Student: The target is the MerR family transcriptional regulator from Streptomyces liangshanensis, possibly one domain of the full protein.
Target sequence: MADLARAAGITVRTVRFYRERGLIAPPRRDGRIAWYDDGHLARLRTIAALLERGHTLNGIADLAAAFEAARTPDGFASALGLDEPTEETPVRLSPEELADHFEGEVTPENLAAALDLGYLAVDGNDIVHISRRLLDASSALVREGVPLAAVLAAAIEVRAHADALADLFVTTLRTHTANPDPDPTTLRPLAQTVVAAELSMALDRKLRPPPSSP
Starting binder sequence: MTPQEQALAEAERILARYEDPDDARPDLERLVLDFAERFGPELEQTFANIAIAAQYMARVEYRKRQ

Computed backbone of the complex, before any changes:
Amino acid sequence: MADLARAAGITVRTVRFYRERGLIAPPRRDGRIAWYDDGHLARLRTIAALLERGHTLNGIADLAAAFEAARTPDGFASALGLDEPTEETPVRLSPEELADHFEGEVTPENLAAALDLGYLAVDGNDIVHISRRLLDASSALVREGVPLAAVLAAAIEVRAHADALADLFVTTLRTHTANPDPDPTTLRPLAQTVVAAELSMALDRKLRPPPSSP
Amino acid sequence: MTPQEQALAEAERILARYEDPDDARPDLERLVLDFAERFGPELEQTFANIAIAAQYMARVEYRKRQ
Repeated sequence: MADLARAAGITVRTVRFYRERGLIAPPRRDGRIAWYDDGHLARLRTIAALLERGHTLNGIADLAAAFEAARTPDGFASALGLDEPTEETPVRLSPEELADHFEGEVTPENLAAALDLGYLAVDGNDIVHISRRLLDASSALVREGVPLAAVLAAAIEVRAHADALADLFVTTLRTHTANPDPDPTTLRPLAQTVVAAELSMALDRKLRPPPSSP
Repeated sequence: MTPQEQALAEAERILARYEDPDDARPDLERLVLDFAERFGPELEQTFANIAIAAQYMARVEYRKRQ
């Protein structure tokens, strides 16, 4: 460690701090001997250059955590606030299973969009989808001829409306009850019932043929 | 090209330089931060997701060859 710190122009304490933050890889071990290599030194020099350009250590660490979280779906679920019980059931998909759902539409662009929506987590060689029913609905739309890119673009809009509806229901309950923290097990089924009924009626209005012209 | 299309193209160029896509991670992190600085810090997560998606697809291909 001391040789690495000297070569990088920083203190041993700083190198130890970066290791503890996960900013550099652990040393390779051969028995009791810890080996730091040119890769460790290059990483430290990259961190120093990024700090000089005005990036923060916390920002660099957050990005490193995002790449690491791509290897574990648990980190992904926690970042989305899904550590509470939900009705959604995650689905693990091998690359072959993902292709069976979407065939040639598994592209880097579509994967990036799905990651950005928070629908997927990368888990090494597999993908974890957060919701079996969203996966099945998306797959069904693609089978009906809707390009996956269009399904994902529509999902962004659906997310925005769902967020607004959730805000509405939470605000309504906080306004008209003394409870500042509405119970999700009570709120969720009521909100779902109202939204599903309203959506069904809105679809009926939109799919009804227009009246004949006079 | 959109900033996202540029980021994907650059991520694919970076990944082409490595046999194991996991070895590309430091360069992919640098790409994300460079693009966020250039195009806006609010896009950093979007560029990270592009890099992660590209790395995943390269990893799948790499594993097939093993």
Everything said here about structure and binding comes from computer predictions, not from laboratory measurements.

Student: The first variant carries two mutations in the binder's helix 3, N49Y and A53W. Both put a large aromatic ring where a smaller side chain was. How does the pair fare?

Tutor: Together they are predicted to diminish binding, so the starting design remains the current lead. In that design, the binder's N49 packs on the target's L115 and hydrogen-bonds to D116, while A53 sits against L111 and A112. With both rings in place, the prediction no longer settles on a trustworthy arrangement, so there are no new contacts to interpret. The likeliest reason is size: A53 lies directly against the target, where a much larger side chain may not fit. The pair was changed together, so neither mutation can be blamed alone.

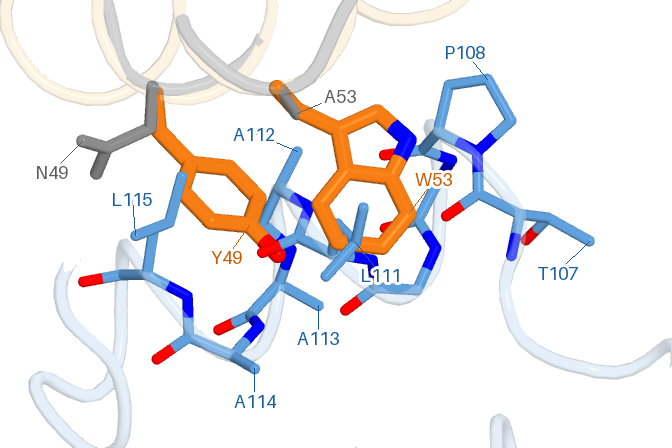
N49Y and A53W laid onto the starting design's pose, with the old side chains in gray, the new ones in orange and target residues including P108, L111, A112 and L115 in blue. Dashes in these pictures mark polar contacts in a single prediction; the text goes by what most predictions agree on, which may be fewer bonds.

Student: The next variant is a single mutation in helix 3, T46S. It removes one methyl group and keeps the hydroxyl. What does that do?

Tutor: It is expected to enhance affinity by a large margin, and S46 is carried forward in the new current lead. The contacts don't explain why. Both T46 and S46 only graze the target's D116, and the one other recorded change is a loss: the binder's I52 no longer packs on L115. The size of the predicted gain is clear, but its cause is not.

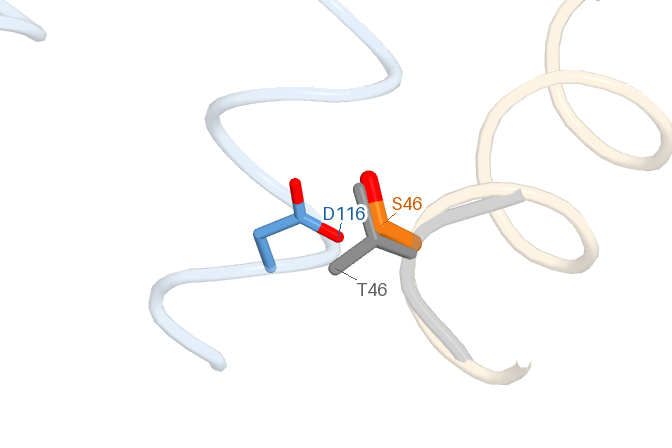
T46S in the binder's helix 3, near the target's D116.

Student: Now L8P in helix 1 comes together with E37D in helix 2. One swaps leucine for proline; the other shortens an acidic side chain but keeps its charge. Does the current lead change?

Tutor: No, this variant is predicted to diminish binding, and the lead stays as it was. L8 packs on the target's P108 and E109, whereas P8 keeps no lasting contact with the target. D37 still forms a salt bridge with R53 and a hydrogen bond to H55, much as E37 does. The contacts therefore point towards position 8, where a greasy anchor is lost, though the pair does not prove it.

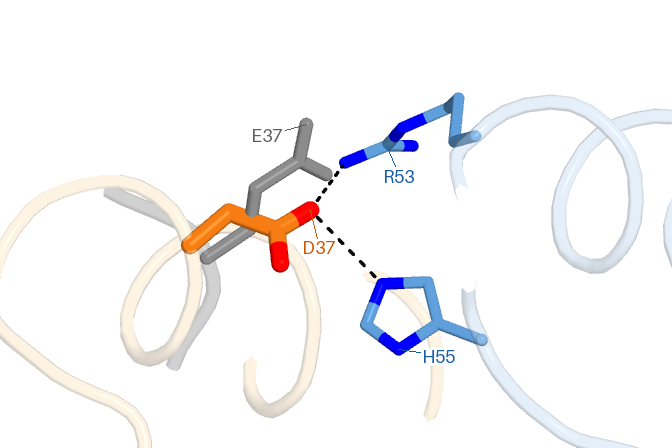
E37D in the binder's helix 2, beside the target's R53 and H55.

Student: What about E12Q in helix 1 with A53H in helix 3? The first removes a negative charge, and the second replaces a tiny side chain with a polar ring.

Tutor: That pair is expected to reduce affinity sharply, so it is not kept. E12 barely meets P108 in the lead, and Q12 doesn't meet the target at all, so little seems to change there. A53, however, packs on P108, L111 and A112, while H53 lies against F76 in a shifted pose. L8 also loses its packing on P108 and E109. A plausible reading is that histidine is too bulky for the space alanine occupies, but the two mutations were not separated.

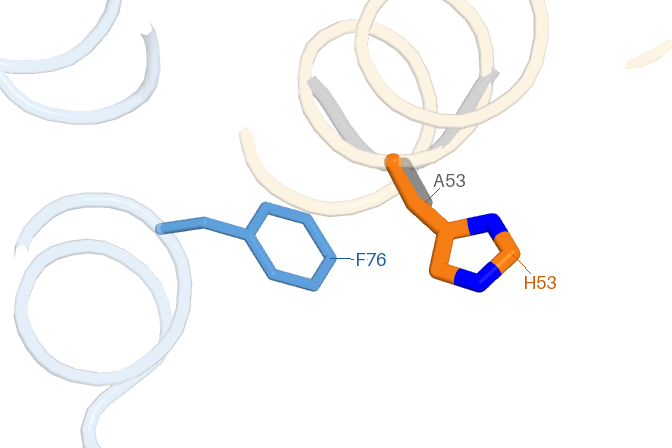
A53H with the old binder laid onto the new pose, and the target's F76 beside the new side chain.

Student: Helix 3 changes twice again with I50W and A53I. Both new side chains are hydrophobic, and both are larger than the ones they replace. Is that extra grease useful?

Tutor: Not by these predictions: binding is predicted to diminish greatly, and the current lead is unchanged. In the lead, I50 packs on the target's A112, and A53 on P108, L111 and A112. The variant has no dependable predicted arrangement, so its contacts can't be read. Crowding against this closely packed surface would fit the result, with the blame shared between the two positions.

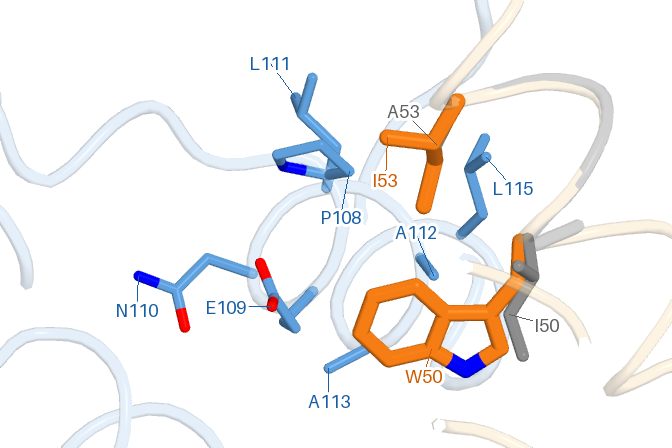
I50W and A53I laid onto the earlier design's pose, near target residues including P108, L111, A112 and L115.

Student: Next come I50T and Y56W, also in helix 3. Position 50 becomes smaller and more polar, while position 56 exchanges one aromatic ring for a larger one. What is the outcome?

Tutor: This variant is predicted to boost binding, and both mutations are carried into the new current lead. Y56 already packs on the target's L111, V122, N125 and I127. W56 keeps all of those, adds P95 and L98, and hydrogen-bonds to the backbone of G124 and N125. T50 gives up most of I50's contact with A112, and S46 now hydrogen-bonds to D116. The larger aromatic surface of tryptophan probably helps, although I50T came with it and may contribute too.

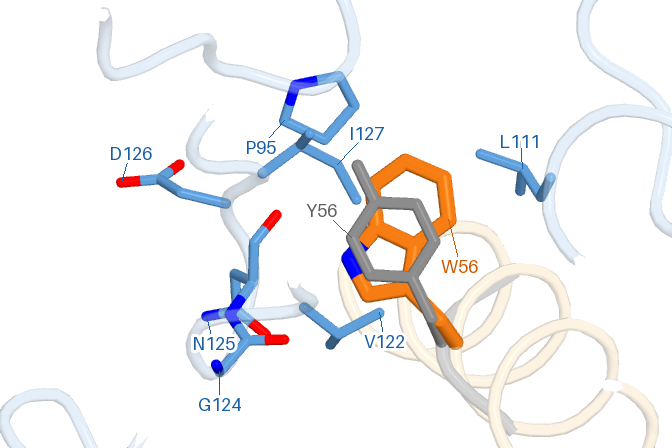
Y56W in the binder's helix 3, surrounded by target residues including P95, L111, V122, G124, N125 and I127.

Student: With W56 and T50 in place, the next variant combines N49E and A53F. Position 49 gains a negative charge, and position 53 a phenyl ring. Does it hold up?

Tutor: It doesn't; affinity is expected to fall by a large margin, and the lead stands. N49 packs on L115 and hydrogen-bonds to D116, while A53 packs on L111 and A112. No reliable placement is predicted for the variant. An acid at position 49 would probably be repelled by the target's acidic D116, but the bulky F53 is present as well, so the damage can't be divided between them.

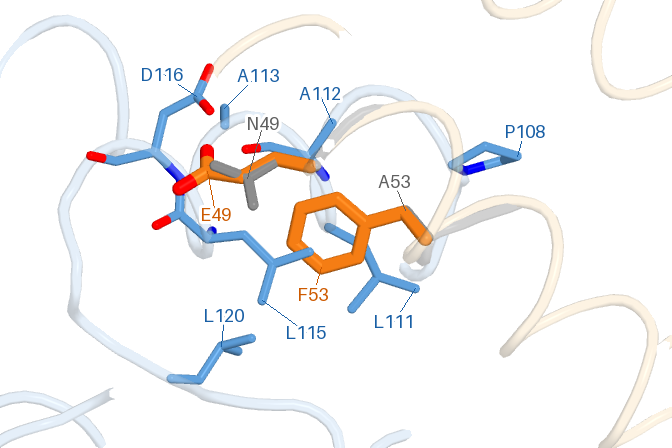
N49E and A53F laid onto the earlier design's pose, near target residues including L111, A112, L115 and D116.

Student: Here L28V in helix 2 is paired with W56Y in helix 3. The first trims a hydrophobic side chain; the second puts tyrosine back at 56. Where does that leave binding?

Tutor: It is predicted to diminish, so L28 and W56 both stay in the lead. L28 packs on the target's F67, but the shorter V28 has no lasting contact. Y56 keeps L111, V122 and I127 while losing P95, L98, N125 and the backbone hydrogen bonds. The pose also shifts, and R25 and E29 lose their salt bridges with E68 and R43. Less hydrophobic contact at both positions is a reasonable explanation, without showing which one matters more.

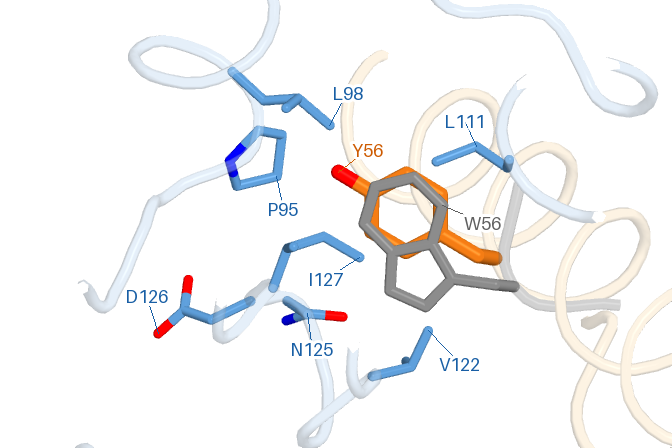
W56Y in the binder's helix 3, near target residues including P95, L98, L111, V122 and I127.

Student: The following variant has P26F in helix 2 and A53P in helix 3. One proline disappears and another arrives. What happens?

Tutor: Affinity is expected to be greatly reduced, and neither mutation is kept. P26 only brushes the target's R43, whereas A53 packs on L111 and A112. The variant again lacks a trustworthy predicted pose. Proline tends to disrupt the middle of a helix, so P53 is a likely source of trouble, but P26F cannot be cleared.

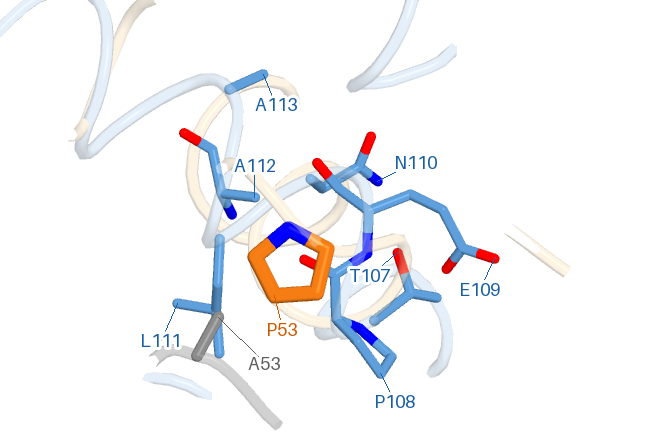
A53P laid onto the earlier design's pose, near target residues including P108, L111 and A112.

Student: Now R25N in helix 2 joins M57L in helix 3. Position 25 loses its positive charge, and position 57 swaps one hydrophobic side chain for another. Is there a difference?

Tutor: Hardly any: predicted binding is about level with the current lead, which is retained. N25 still packs on the target's F67 but loses R25's salt bridge with E68. L57 keeps P108 and L111 and gives up T107. Elsewhere, P26 gains packing on R43, and R30 loses its hydrogen bond to T46. These small gains and losses may roughly cancel.

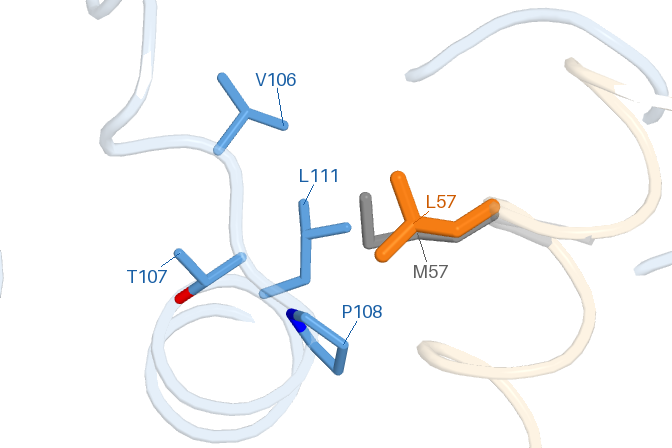
M57L in the binder's helix 3, near the target's V106, T107, P108 and L111.

Student: What if M57L is made alone, with R25 left in place?

Tutor: Affinity is again expected to stay about the same, so M57 remains in the lead. L57 packs on the same three target residues as M57: T107, P108 and L111. Two hydrogen bonds disappear elsewhere, from R30 to T46 and from W56 to the backbone of N125, with no clear predicted cost. The two side chains are similar in size and greasiness, which probably makes them interchangeable here.

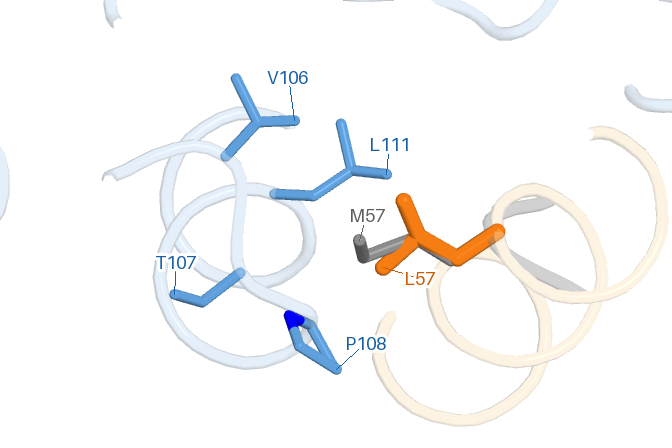
M57L as a single mutation, near the target's V106, T107, P108 and L111.

Student: Another single mutation is E29Y in helix 2, which trades an acid for an aromatic ring. Does the interface notice?

Tutor: Predicted binding is essentially unchanged, and E29 stays. E29 makes a salt bridge with the target's R43 and packs on L63, A64 and F67. Y29 loses the salt bridge but keeps all three packing contacts. Its aromatic ring may make up for the missing charge.

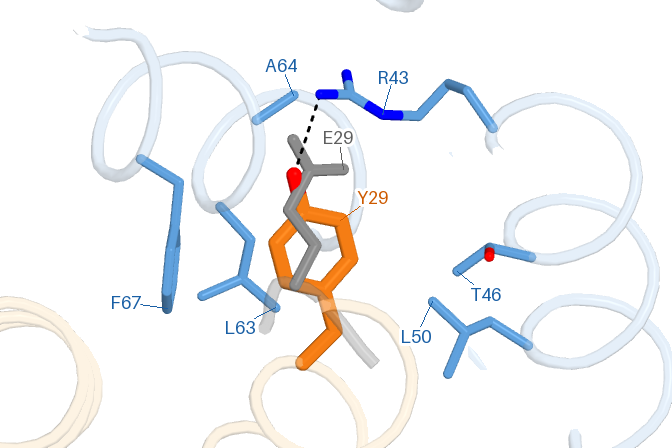
E29Y in the binder's helix 2, near the target's R43, T46, L50, L63, A64 and F67.

Student: Q45R adds a positive charge near the start of helix 3. The target's D116 is in that area. Does the charge matter?

Tutor: It makes no real difference to the predicted affinity, and the lead keeps Q45. Both Q45 and R45 touch D116 only marginally, and no salt bridge appears. Opposite charges can attract, but here the arginine seems not to engage the acid closely enough to count.

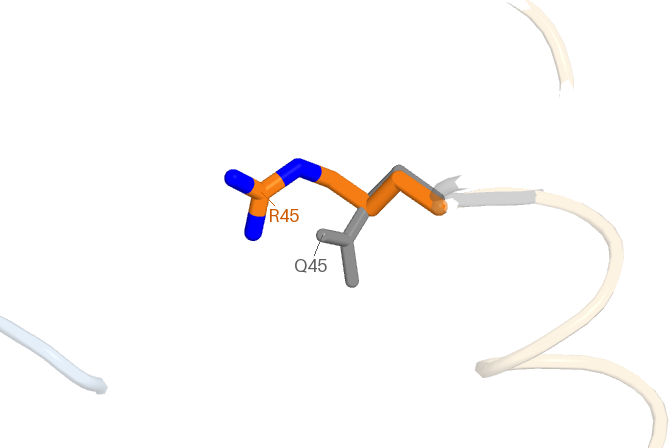
Q45R in the binder's helix 3, with no target residue close enough to be drawn.

Student: Back in helix 1, L8Y replaces leucine with a larger aromatic residue that carries a hydroxyl. How does it compare with L8?

Tutor: It is predicted to diminish binding, so L8 is retained. Y8 still packs on the target's P108 but loses E109. In addition, the binder's E5 now lies close to E109, and two negative charges should repel. Since this is a single mutation, the predicted loss does belong to position 8, and it agrees with the poor result for the pair containing L8P.

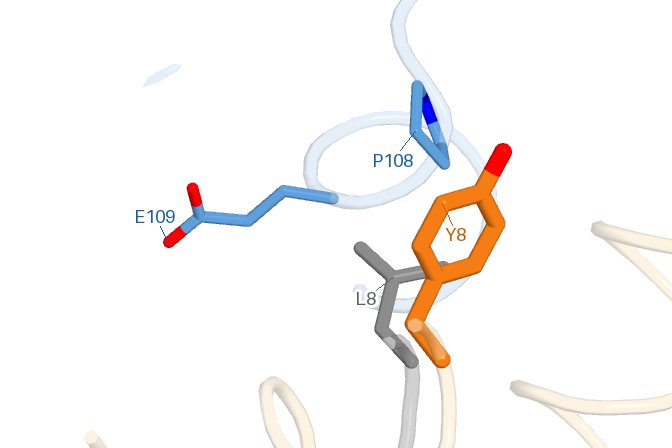
L8Y in the binder's helix 1, near the target's P108 and E109.

Student: R30Q in helix 2 and R59S in helix 3 remove two positive charges at once. Is that costly?

Tutor: Apparently not; affinity is expected to remain about the same, and the lead is unchanged. R30 packs on and hydrogen-bonds to the target's T46, whereas Q30 packs on R53 instead. R59 hydrogen-bonds to the backbone of G124, while S59 has no lasting contact. R63 gains a hydrogen bond to N125, which may offset part of what is lost.

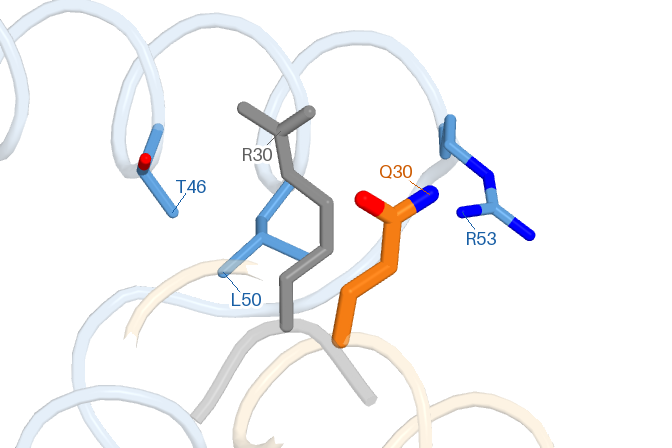
R30Q in the binder's helix 2, near the target's T46, L50 and R53.

Student: The next variant also changes position 30, as R30H, along with L28K. Both are in helix 2, and L28K replaces a hydrophobic side chain with a charged one. What is predicted?

Tutor: Affinity is expected to drop heavily, and both mutations are left behind. L28 packs on the target's F67, and R30 contacts T46. No dependable pose is predicted for the variant. A charged lysine is poorly suited to replace leucine against an aromatic ring and its greasy neighbors, so L28K is a plausible cause, but R30H is not excluded.

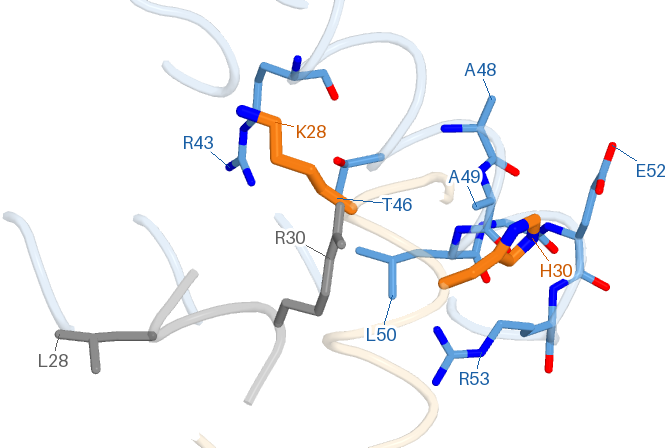
L28K and R30H laid onto the earlier design's pose, near target residues including R43, T46, L50 and R53.

Student: N49M and T50V make two neighboring positions in helix 3 more hydrophobic. Does the target welcome that?

Tutor: No, the pair is predicted to diminish binding severely, so N49 and T50 stay. The binder settles in a different pose. N49 meets L115 and D116 in the lead, but M49 packs on R43, T46, L63, A64 and F67, a region otherwise covered by helix 2. The added grease may favor this alternative placement, though the two mutations can't be told apart.

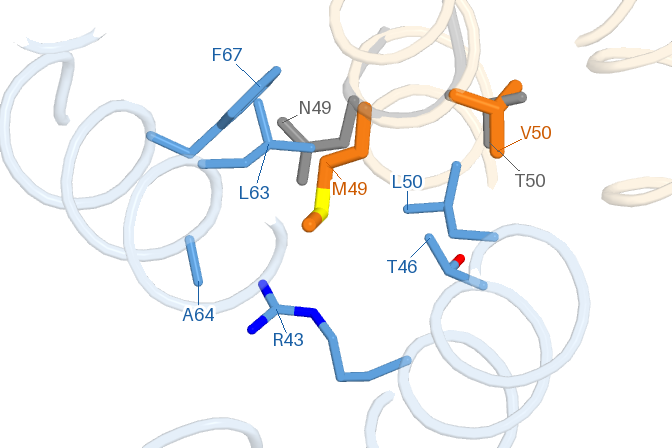
N49M and T50V with the old binder laid onto the new pose, near the target's R43, T46, L50, L63, A64 and F67.

Student: R25N returns, now paired with P26D. Position 25 loses a positive charge, and position 26 gains a negative one. What does this do to the current lead?

Tutor: It is predicted to boost binding, and both mutations are carried forward. N25 keeps its packing on the target's F67 but gives up the salt bridge with E68. P26 barely meets R43, while D26 packs on it and forms a salt bridge. That attraction between opposite charges is the likeliest source of the gain, especially as R25N with M57L made little difference. P26D was not tested alone, however.

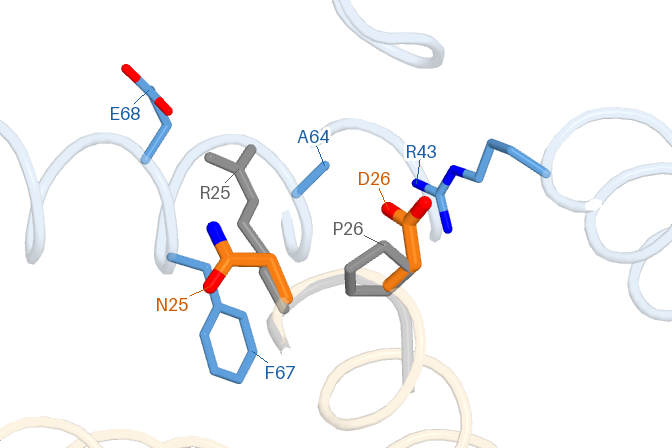
R25N and P26D in the binder's helix 2, near the target's R43, A64, F67 and E68.

Student: Which design is the overall best, then?

Tutor: It is this last one, which combines T46S, I50T, Y56W, R25N and P26D. It is predicted to bind far better than the starting design.
Final binder sequence: MTPQEQALAEAERILARYEDPDDANDDLERLVLDFAERFGPELEQSFANTAIAAQWMARVEYRKRQ

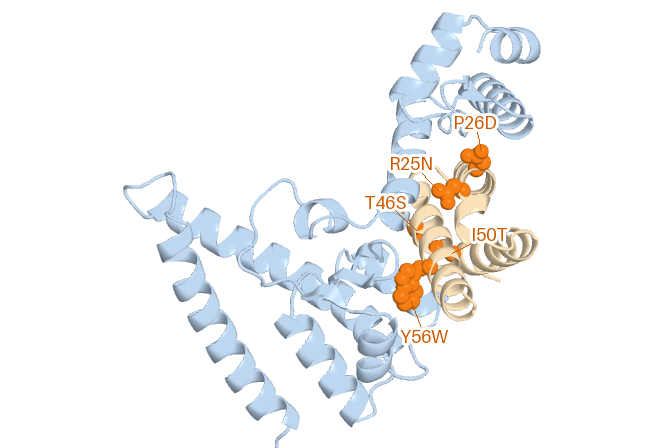
The whole final complex, with the target in pale blue, the binder in pale orange and the side chains that differ from the start as orange spheres.

Student: What does this target want from a binder, and which positions carry the interface?

Tutor: The predictions favor a hydrophobic core with polar and charged contacts around it. In helix 3, position 56 favors a large aromatic: tryptophan reaches P95, L98, L111, V122 and I127 on the target. Designs with W56 fare better than those with Y56 in both comparisons, though another mutation was present each time. Position 57 accepts either methionine or leucine. In helix 2, L28 suits F67, and both variants that replace it fare worse, again with partners. In helix 1, leucine at position 8 is favored over tyrosine, and probably over proline, against P108 and E109.

Student: And the charged and polar positions?

Tutor: An acid at position 26 looks useful because it can pair with the target's R43. D34 and E37 both form salt bridges with R53; D34 was never varied, and aspartate at 37 keeps the bridge. N49 is best left as it is, since it meets both L115 and D116, and every variant that changes it is predicted to be worse, always alongside another mutation. Serine at 46 is strongly favored over threonine, for reasons the contacts leave open. Positions 29 and 45 tolerate the single changes tried.

Student: What should a designer avoid?

Tutor: Above all, filling the tight spot at position 53. Alanine sits close to L111 and A112, and tryptophan, histidine, isoleucine, phenylalanine and proline all appear in variants predicted to be worse, although never alone. Extra grease at 49 and 50 together also looks risky, because it may draw the binder into another pose. The predictions favor small side chains where helix 3 runs close to the target, broad hydrophobic ones where there is a greasy surface to cover, and charges placed opposite their partners.